Fitting a nanobody to bacterial arsenate reductase

This site on bacterial arsenate reductase (the glutaredoxin-coupled type) mixes acidic and basic side chains with exposed leucines and a proline. A binder has to cover the greasy parts without stranding the neighbouring charges away from water or a partner. All structures and binding changes here were computed, not measured in the lab.

Target sequence: MTRIVLYHNPRCSKSRRALELLREGGYDIQVREYLKEPLSQGELEILIQKLGIVPNKLIRTTEVIFKKLEIGNVQDLSKERCVELLVEHPELLERPILETEEKACVGRPPELILDILG

Starting nanobody: EVQLQASGGGLVQAGGSLRLSCAASGSKFRKLIMAWYRQSPGKERELVAKSFKRYTHLADSVKGRFTISNDAAKNTVDLQMNSLKPEDTAVYYCNALDVTNGYYYEDNKEVWGQGTQVTVSS

Folding the sequences together gives this model.
């Protein structure tokens, strides 16, 4: 049985669409509402490793809190600084994210999550 | 590079049916998110339907009237359009998003086919 987690924001249409895709496909999923249950540093580090992307791509620069922090160029942030920001400000996390035992992907467009489910 | 060839458009009376077909080449079909869009004069291009592996999606405006299907052996995606209305008159575009290398949107390549005119007369 493949264990899969959807990092979900119910107010995000792409996140709702991803959840719908998984339920229509009959997958047994764990839904993690990361705004209510934020990811720890350790969880983020594992997730970033599975995603295989530059960590700054997980930071939503359009959020009000990002603008208030006056970070400037997100591309200049170290991995450690990106993780710190995501721990302190969970609303900055790009979503949805699907995580399996071996892989993860950002569901933008939502259909991408189907690619890692084999 | 992915290449798309769309066919099947034309003129039809209201209530009639048409079937659009889009053939894809240049990449693995199972790694393509295929879609149909349409554009009426003076309006923005809008999504009609998507297909990826077993998954399909239809826009609310066409649910119950249109069906999308794919054939991985032929590398085609078809849009069956039934109960056509004058409001469905538009240029229909086939679209592919190649997700072979993409865990994030920026890594994916989007390709558009040539439009095909669908005209529904009263």
């Amino acid at each position: 049985m493949t264990r899969i987690v959807l990092y979900h924001n119910p107010r995000c249409s792409k996140s709702r669409r991803a959840l719908e895709l998984l339920r229509e496909g009959g997958y047994d999923i764990q839904v993690r509402e990361y705004l209510k249950e934020p990811l720890s540093q350790g969880e983020l580090e594992i997730l970033i490793q599975k995603l295989g992307i530059v960590p700054n791509k997980l930071i939503r620069t359009t959020e009000v809190i990002f603008k208030k922090l006056e970070i400037g160029n997100v591309q200049d942030l170290s991995k450690e600084r990106c993780v710190e920001l995501l721990v302190e400000h969970p609303e900055l996390l790009e979503r949805p994210i699907l995580e399996t035992e071996e892989k993860a992907c950002v569901g933008r467009p939502p259909e991408l999550i189907l690619d890692i489910l084999g | 590079e992915v290449q798309l060839q769309a066919s099947g458009g034309g003129l039809v009376q209201a209530g009639g049916s048409l079937r659009l077909s889009c053939a894809a080449s240049g990449s693995k079909f199972r790694k393509l998110i295929m879609a149909w869009y349409r554009q009426s004069p003076g309006k923005e291009r809008e999504l009609v339907a998507k297909s990826f592996k077993r998954y399909t999606h239809l826009a609310d405006s066409v649910k119950g009237r249109f069906t999308i299907s794919n054939d991985a052996a032929k590398n085609t995606v078809d849009l069956q359009m039934n109960s056509l209305k004058p409001e469905d008159t538009a240029v229909y575009y086939c679209n592919a998003l190649d997700v072979t290398n993409g865990y994030y949107y920026e890594d994916n390549k989007e390709v558009w086919g040539q439009g095909t005119q669908v005209t529904v007369s009263s």

Numbering is sequential along each chain, not by an antibody scheme. Initially, binder Lys31 and Lys53 formed salt bridges with target Asp115, and binder Lys50 with target Glu111. In the binder's CDR2, Phe52 and Tyr55 lay against the target helix carrying Glu111 and Leu114, while CDR3 covered target Pro109 and Leu112 and reached Lys57.

In silico, the F52Y variant's predicted affinity improved over the starting design, making it the baseline. Binder Tyr52 kept the ring's contacts with target Glu111, Leu114 and Asp115 and added a hydrogen bond to Asp115, a plausible source of the gain. CDR3 contacts also shifted: binder Tyr103 left target Cys105, hydrogen-bonded to target Glu94 and replaced binder Tyr105 against target Arg108.

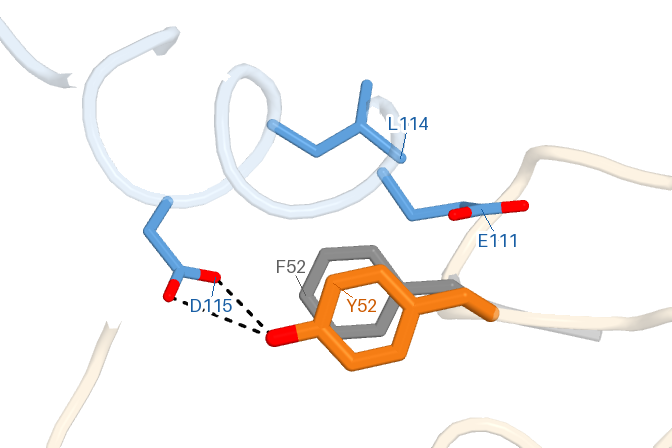
F52Y beside target Glu111, Leu114 and Asp115, with the old side chain gray, the new one orange and target residues blue. Dashes in these pictures mark polar contacts in a single prediction; the text follows the consensus of the predictions, so the two can differ.

The K53M, Y55W, Y103W variant brought no predicted gain or loss, so the baseline stayed. Binder Met53 gave up the salt bridge to target Asp115. Binder Trp55 and Trp103 stayed on their patches but lost the tyrosines' hydrogen bonds to target Arg17, Glu94 and the Lys57 backbone. Either those polar contacts mattered little or the larger rings compensated.

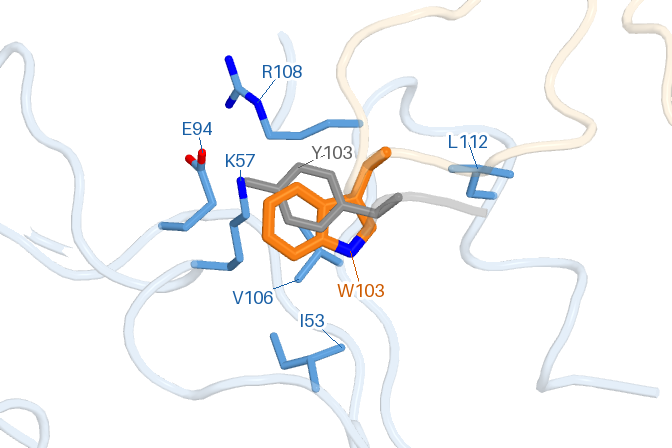
Y103W among target Ile53, Lys57, Glu94, Val106 and Arg108.

Y52K, H57Q and G102V in the binder: predicted to be a far poorer binder than the baseline. The variant could not be placed reliably. Binder Tyr52 and His57 had hydrogen-bonded to target Asp115 and Arg17 respectively, while binder Gly102 had only grazed target Leu112. Losing either ring, or restricting a flexible glycine position, could have been responsible.

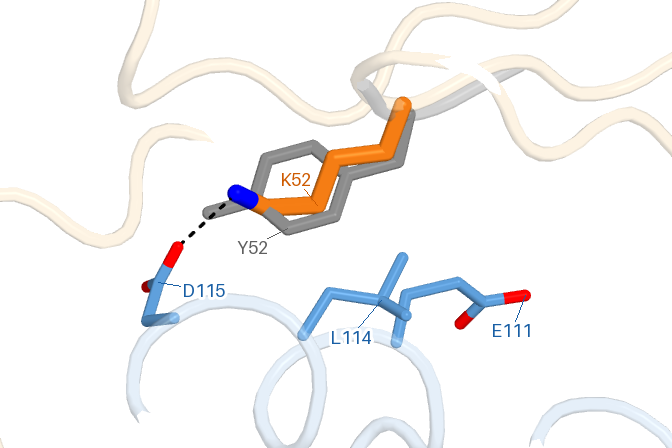
Y52K beside target Glu111, Leu114 and Asp115.

The binder bearing Y103G was predicted to stick to the target worse than the baseline. Binder Tyr103 had rested on target Ile53, Val106 and Arg108, and without it no convincing complex emerged. This single substitution suggested that the patch needed filling, although glycine may also have loosened CDR3.

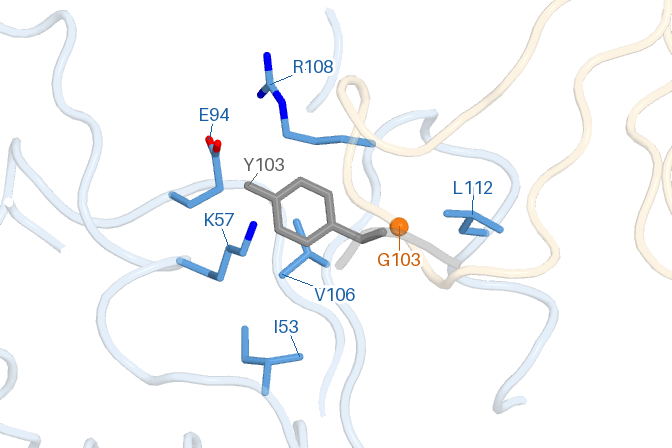
Y103G among target Ile53, Lys57, Glu94, Val106 and Arg108.

With Y55L, the binder was expected to grip the target worse, and its placement became uncertain. Binder Tyr55 had spanned target Leu21 and Leu114 while hydrogen-bonding to Arg17. Leucine should suit such greasy neighbours chemically, so the trouble was perhaps its shorter, branched shape.

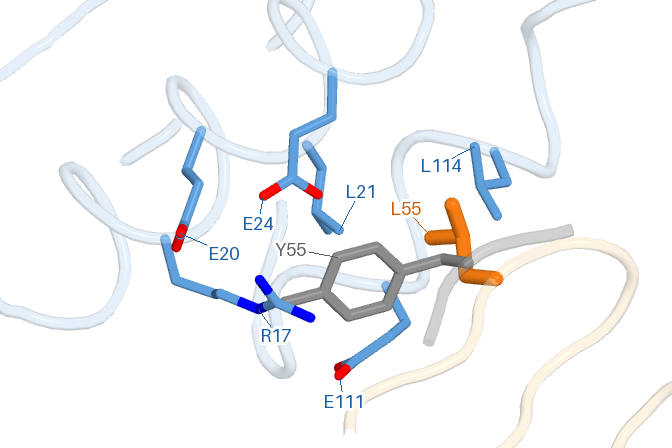
Y55L near target Arg17, Leu21, Glu111 and Leu114.

In silico, the Y55L, V99W variant's predicted affinity declined sharply relative to the baseline, leaving no trustworthy bound structure. Binder Val99 had sat against target Leu112. Because the drop exceeded that for Y55L alone, tryptophan probably added a penalty, perhaps by crowding a spot suited to a small side chain.

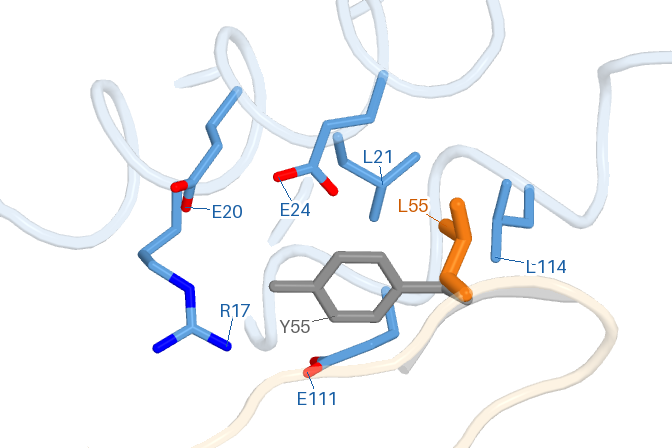
Y55L, with the variant overlaid on the earlier design's pose, near target Arg17, Leu21 and Leu114.

The F29G, Y103F, N108Q variant was a keeper, predicted to bind better, and became the baseline. Binder Phe103 lay against target Ile53, Lys57, Val106 and Arg108 without tyrosine's hydrogen bonds, suggesting that the ring mattered more than the hydroxyl. Binder Gln108, a methylene longer than asparagine, gained a hydrogen bond to the backbone of target Arg108. Binder position 29 made no lasting contact before or after. The credit could not be divided among these substitutions.

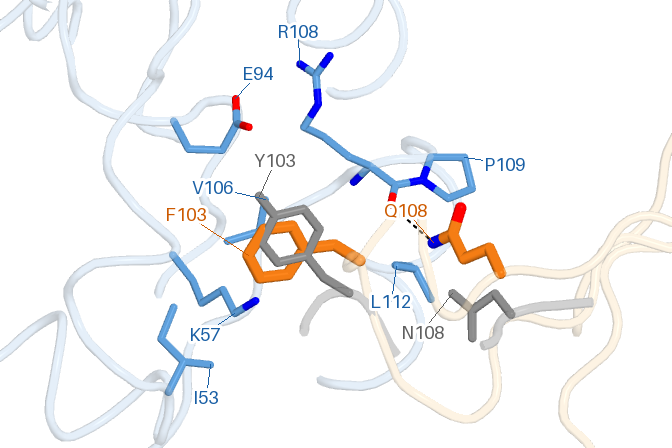
Y103F and N108Q with target Ile53, Lys57, Val106, Arg108 and Pro109.

L97Q and F103D in the binder: predicted to give much weaker binding than the baseline. Binder Gln97 only brushed target Pro109, which leucine had covered. Binder Asp103 stayed against target Arg108, adding a backbone-to-backbone hydrogen bond, but abandoned target Ile53, Lys57 and Val106. Binder Gln108 lost its hydrogen bond, while binder Tyr55 regained one to target Arg17. The new polar contacts apparently could not replace the lost nonpolar packing.

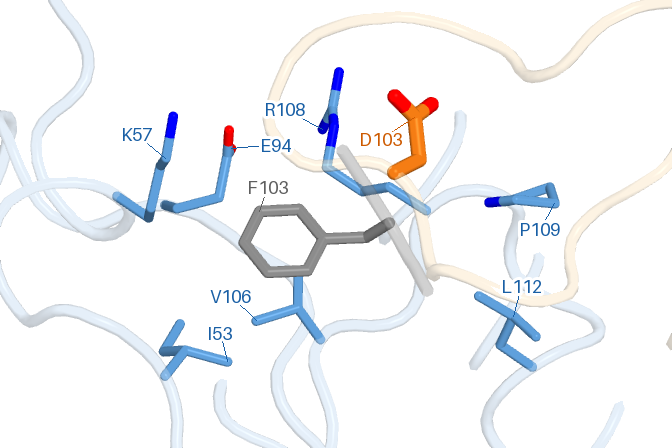
F103D among target Ile53, Lys57, Val106 and Arg108.

The binder bearing I33Y and Y55R was modelled as sticking far worse than the baseline, and it found no dependable position. Binder Ile33 in CDR1 had touched target Pro109 and Glu111, and binder Tyr55 had covered target Leu21, Glu111 and Leu114. Extra bulk at 33 or a new positive charge near target Arg17 might have hurt.

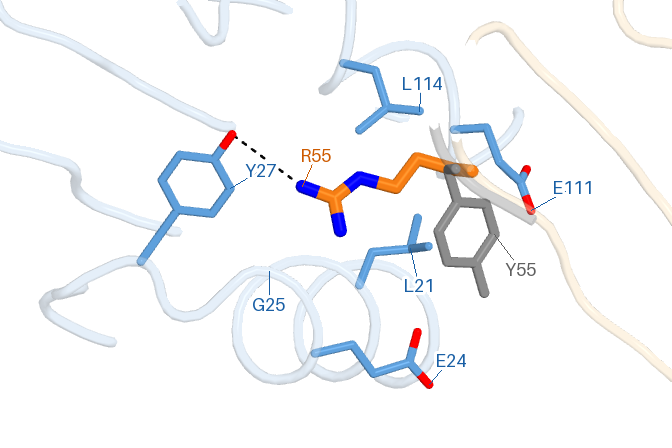
Y55R near target Leu21, Glu24, Glu111 and Leu114.

With Y104L and E106Q, the binder gripped the target better in the prediction, and both substitutions were carried forward. Binder Leu104 leaned on target Lys57 just as tyrosine had. Binder Glu106 had already lost its initial salt bridge to that lysine, and glutamine made no persistent contact either. The contacts did not explain this gain.

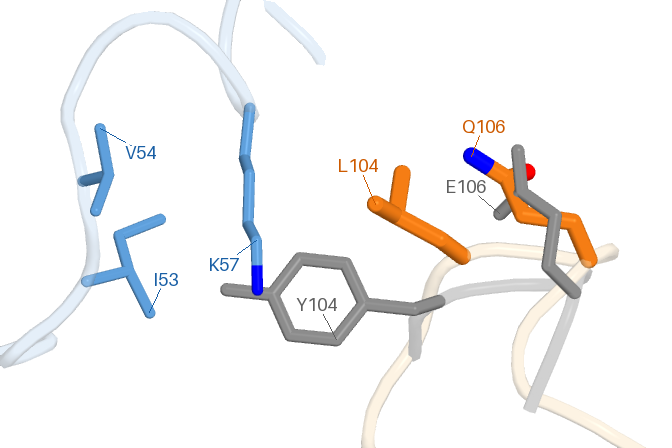
Y104L and E106Q near target Ile53, Val54 and Lys57.

In silico, the I33E, V99F variant's predicted affinity fell far below the baseline's, with no reliable binding arrangement. Glutamate at binder position 33 would put an acid beside target Glu111. Phenylalanine at binder position 99 would need more room than valine had occupied against target Pro109 and Leu112. Repulsion and crowding were both plausible.

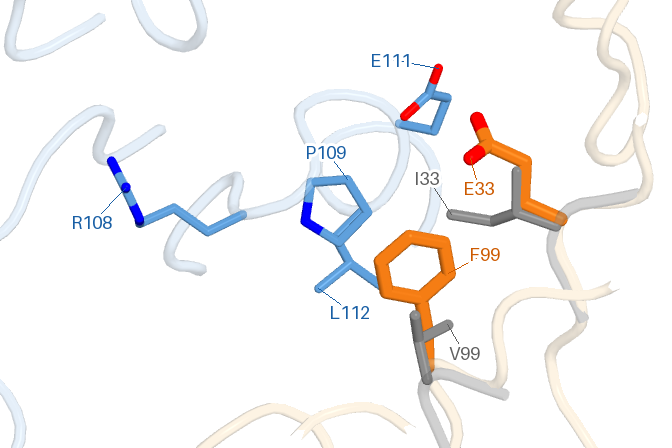
V99F and I33E, overlaid on the earlier design's pose, with target Arg108, Pro109, Glu111 and Leu112.

The V99F, F103E variant was dropped, with far worse computed binding and no credible complex. It again enlarged binder Val99, and it swapped the ring covering target Ile53 and Val106 for a carboxylate. Target Lys57 and Arg108 might seem to invite an acid, but target Glu94 was also nearby, and burying a charge is costly.

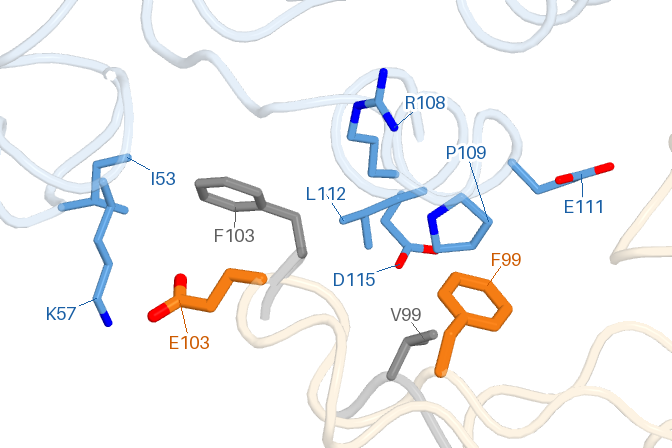
F103E and V99F with target Ile53, Lys57, Arg108, Pro109 and Leu112.

K50R and L104F in the binder: expected to be a poorer binder than the baseline. Binder Arg50 preserved the salt bridge with target Glu111, whereas binder Phe104 lost leucine's hold on target Lys57. That loss was the visible suspect, though the similarly shaped tyrosine had managed the contact, and a cost from the bulkier arginine could not be excluded.

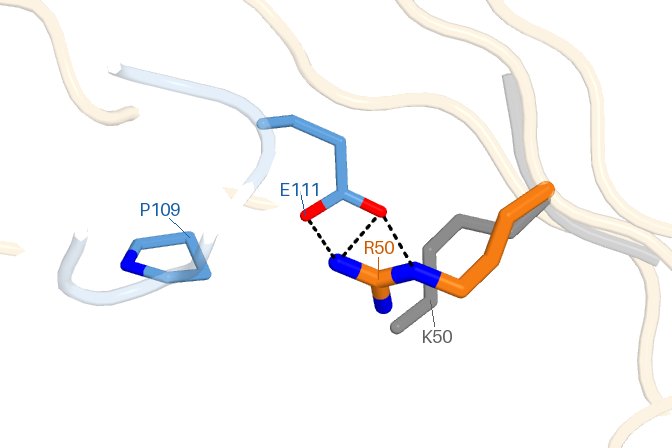
K50R beside target Pro109 and Glu111.

The binder bearing R54E, Y55R and F103W was predicted to stick about as well as the baseline, which was retained. Binder position 54 lost its hydrogen bond to target Tyr27. Binder Arg55 lay on target Leu114 and hydrogen-bonded to the Leu21 backbone, while binder Trp103 traded target Ile53 and Arg108 for Glu94. Arginine was thus tolerable at 55 here, which cast suspicion on I33Y earlier, although neighbouring binder Glu54 may have offset the added charge.

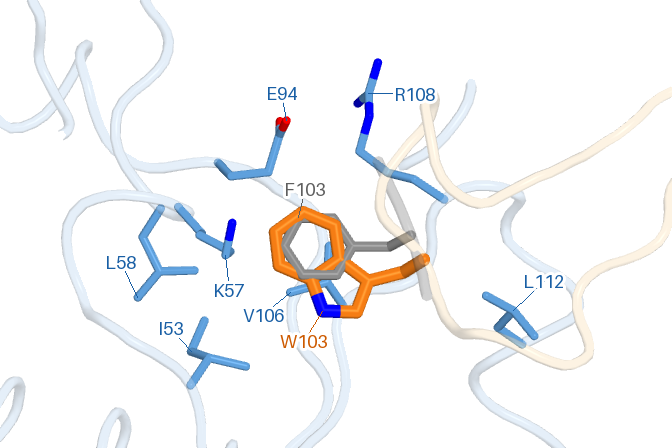
F103W among target Ile53, Lys57, Glu94, Val106 and Arg108.

With I33V and V99A, the modelled grip was about the same, and neither substitution was kept. Both shortened side chains let go of target Pro109, but binder Val33 still touched target Glu111, and binder Ala99 target Leu112. Binder Tyr52 and Phe103 picked up target Leu112 and Glu94 respectively, possibly compensating. Trimming seemed easier to accommodate here than added bulk.

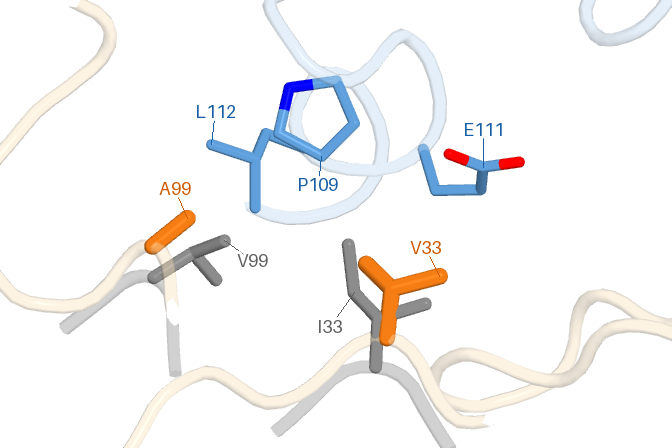
I33V and V99A beside target Pro109, Glu111 and Leu112.

In silico, the R54G, Y55W variant's predicted affinity improved over the baseline, and both substitutions were kept. Binder Trp55 retained tyrosine's contacts with target Leu21, Glu111 and Leu114 and extended onto Arg17, while binder Gly54 gave up the hydrogen bond to target Tyr27. An indole suits both leucine and arginine neighbours. Still, Y55W had earlier appeared in a design with no net gain, so glycine may have helped the ring settle.

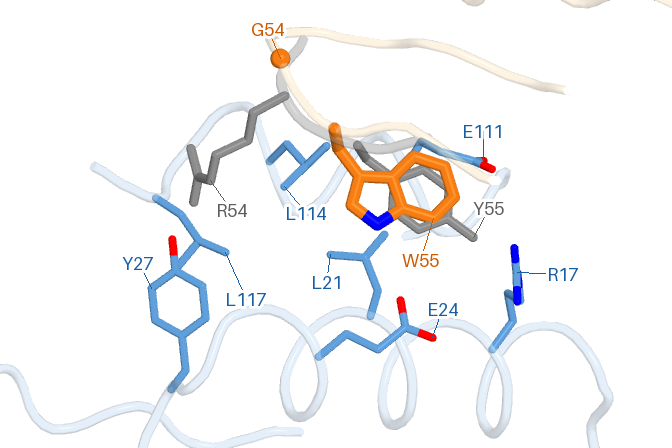
Y55W and R54G with target Arg17, Leu21, Tyr27, Glu111 and Leu114.

That design was the best overall, with a confidently modelled interface and far better predicted binding than the start. It carried F29G, F52Y, R54G, Y55W, Y103F, Y104L, E106Q and N108Q.

Final nanobody: EVQLQASGGGLVQAGGSLRLSCAASGSKGRKLIMAWYRQSPGKERELVAKSYKGWTHLADSVKGRFTISNDAAKNTVDLQMNSLKPEDTAVYYCNALDVTNGFLYQDQKEVWGQGTQVTVSS

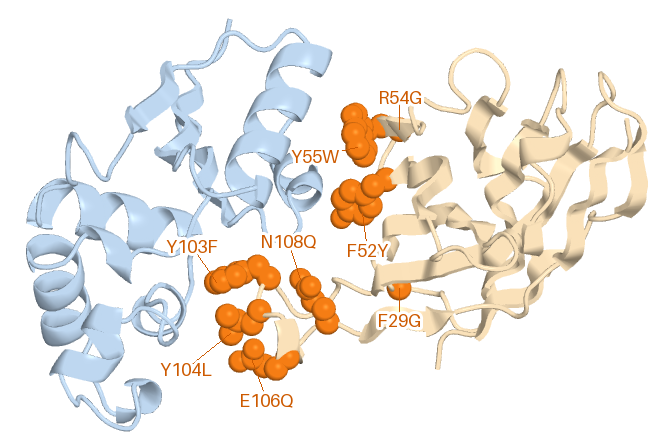
The whole final complex, with the target pale blue, the binder pale orange and side chains differing from the start as orange spheres.

Overall, the predictions favored meeting the target's acids with polar partners: binder Lys50 for target Glu111, and binder Lys31, Lys53 and Tyr52 for target Asp115. Tyr52 was the only gain traced to a single substitution. They also favored broad side chains on the mixed patches, with tryptophan at binder position 55 over target Arg17, Leu21 and Leu114, and phenylalanine at binder position 103 over target Ile53, Lys57, Val106 and Arg108. Around target Pro109 and Leu112, modest aliphatic residues suited binder positions 33, 97 and 99. Binder His57, Leu104 and Gln108 completed the interface at target Arg17, Lys57 and the Arg108 backbone respectively.

The clearest things to avoid in the binder were leucine at 55 and glycine at 103. On the less direct evidence of combined substitutions, the predictions also argued against aromatic bulk at 33 or 99, acids at 33 or 103, glutamine at 97 and lysine at 52.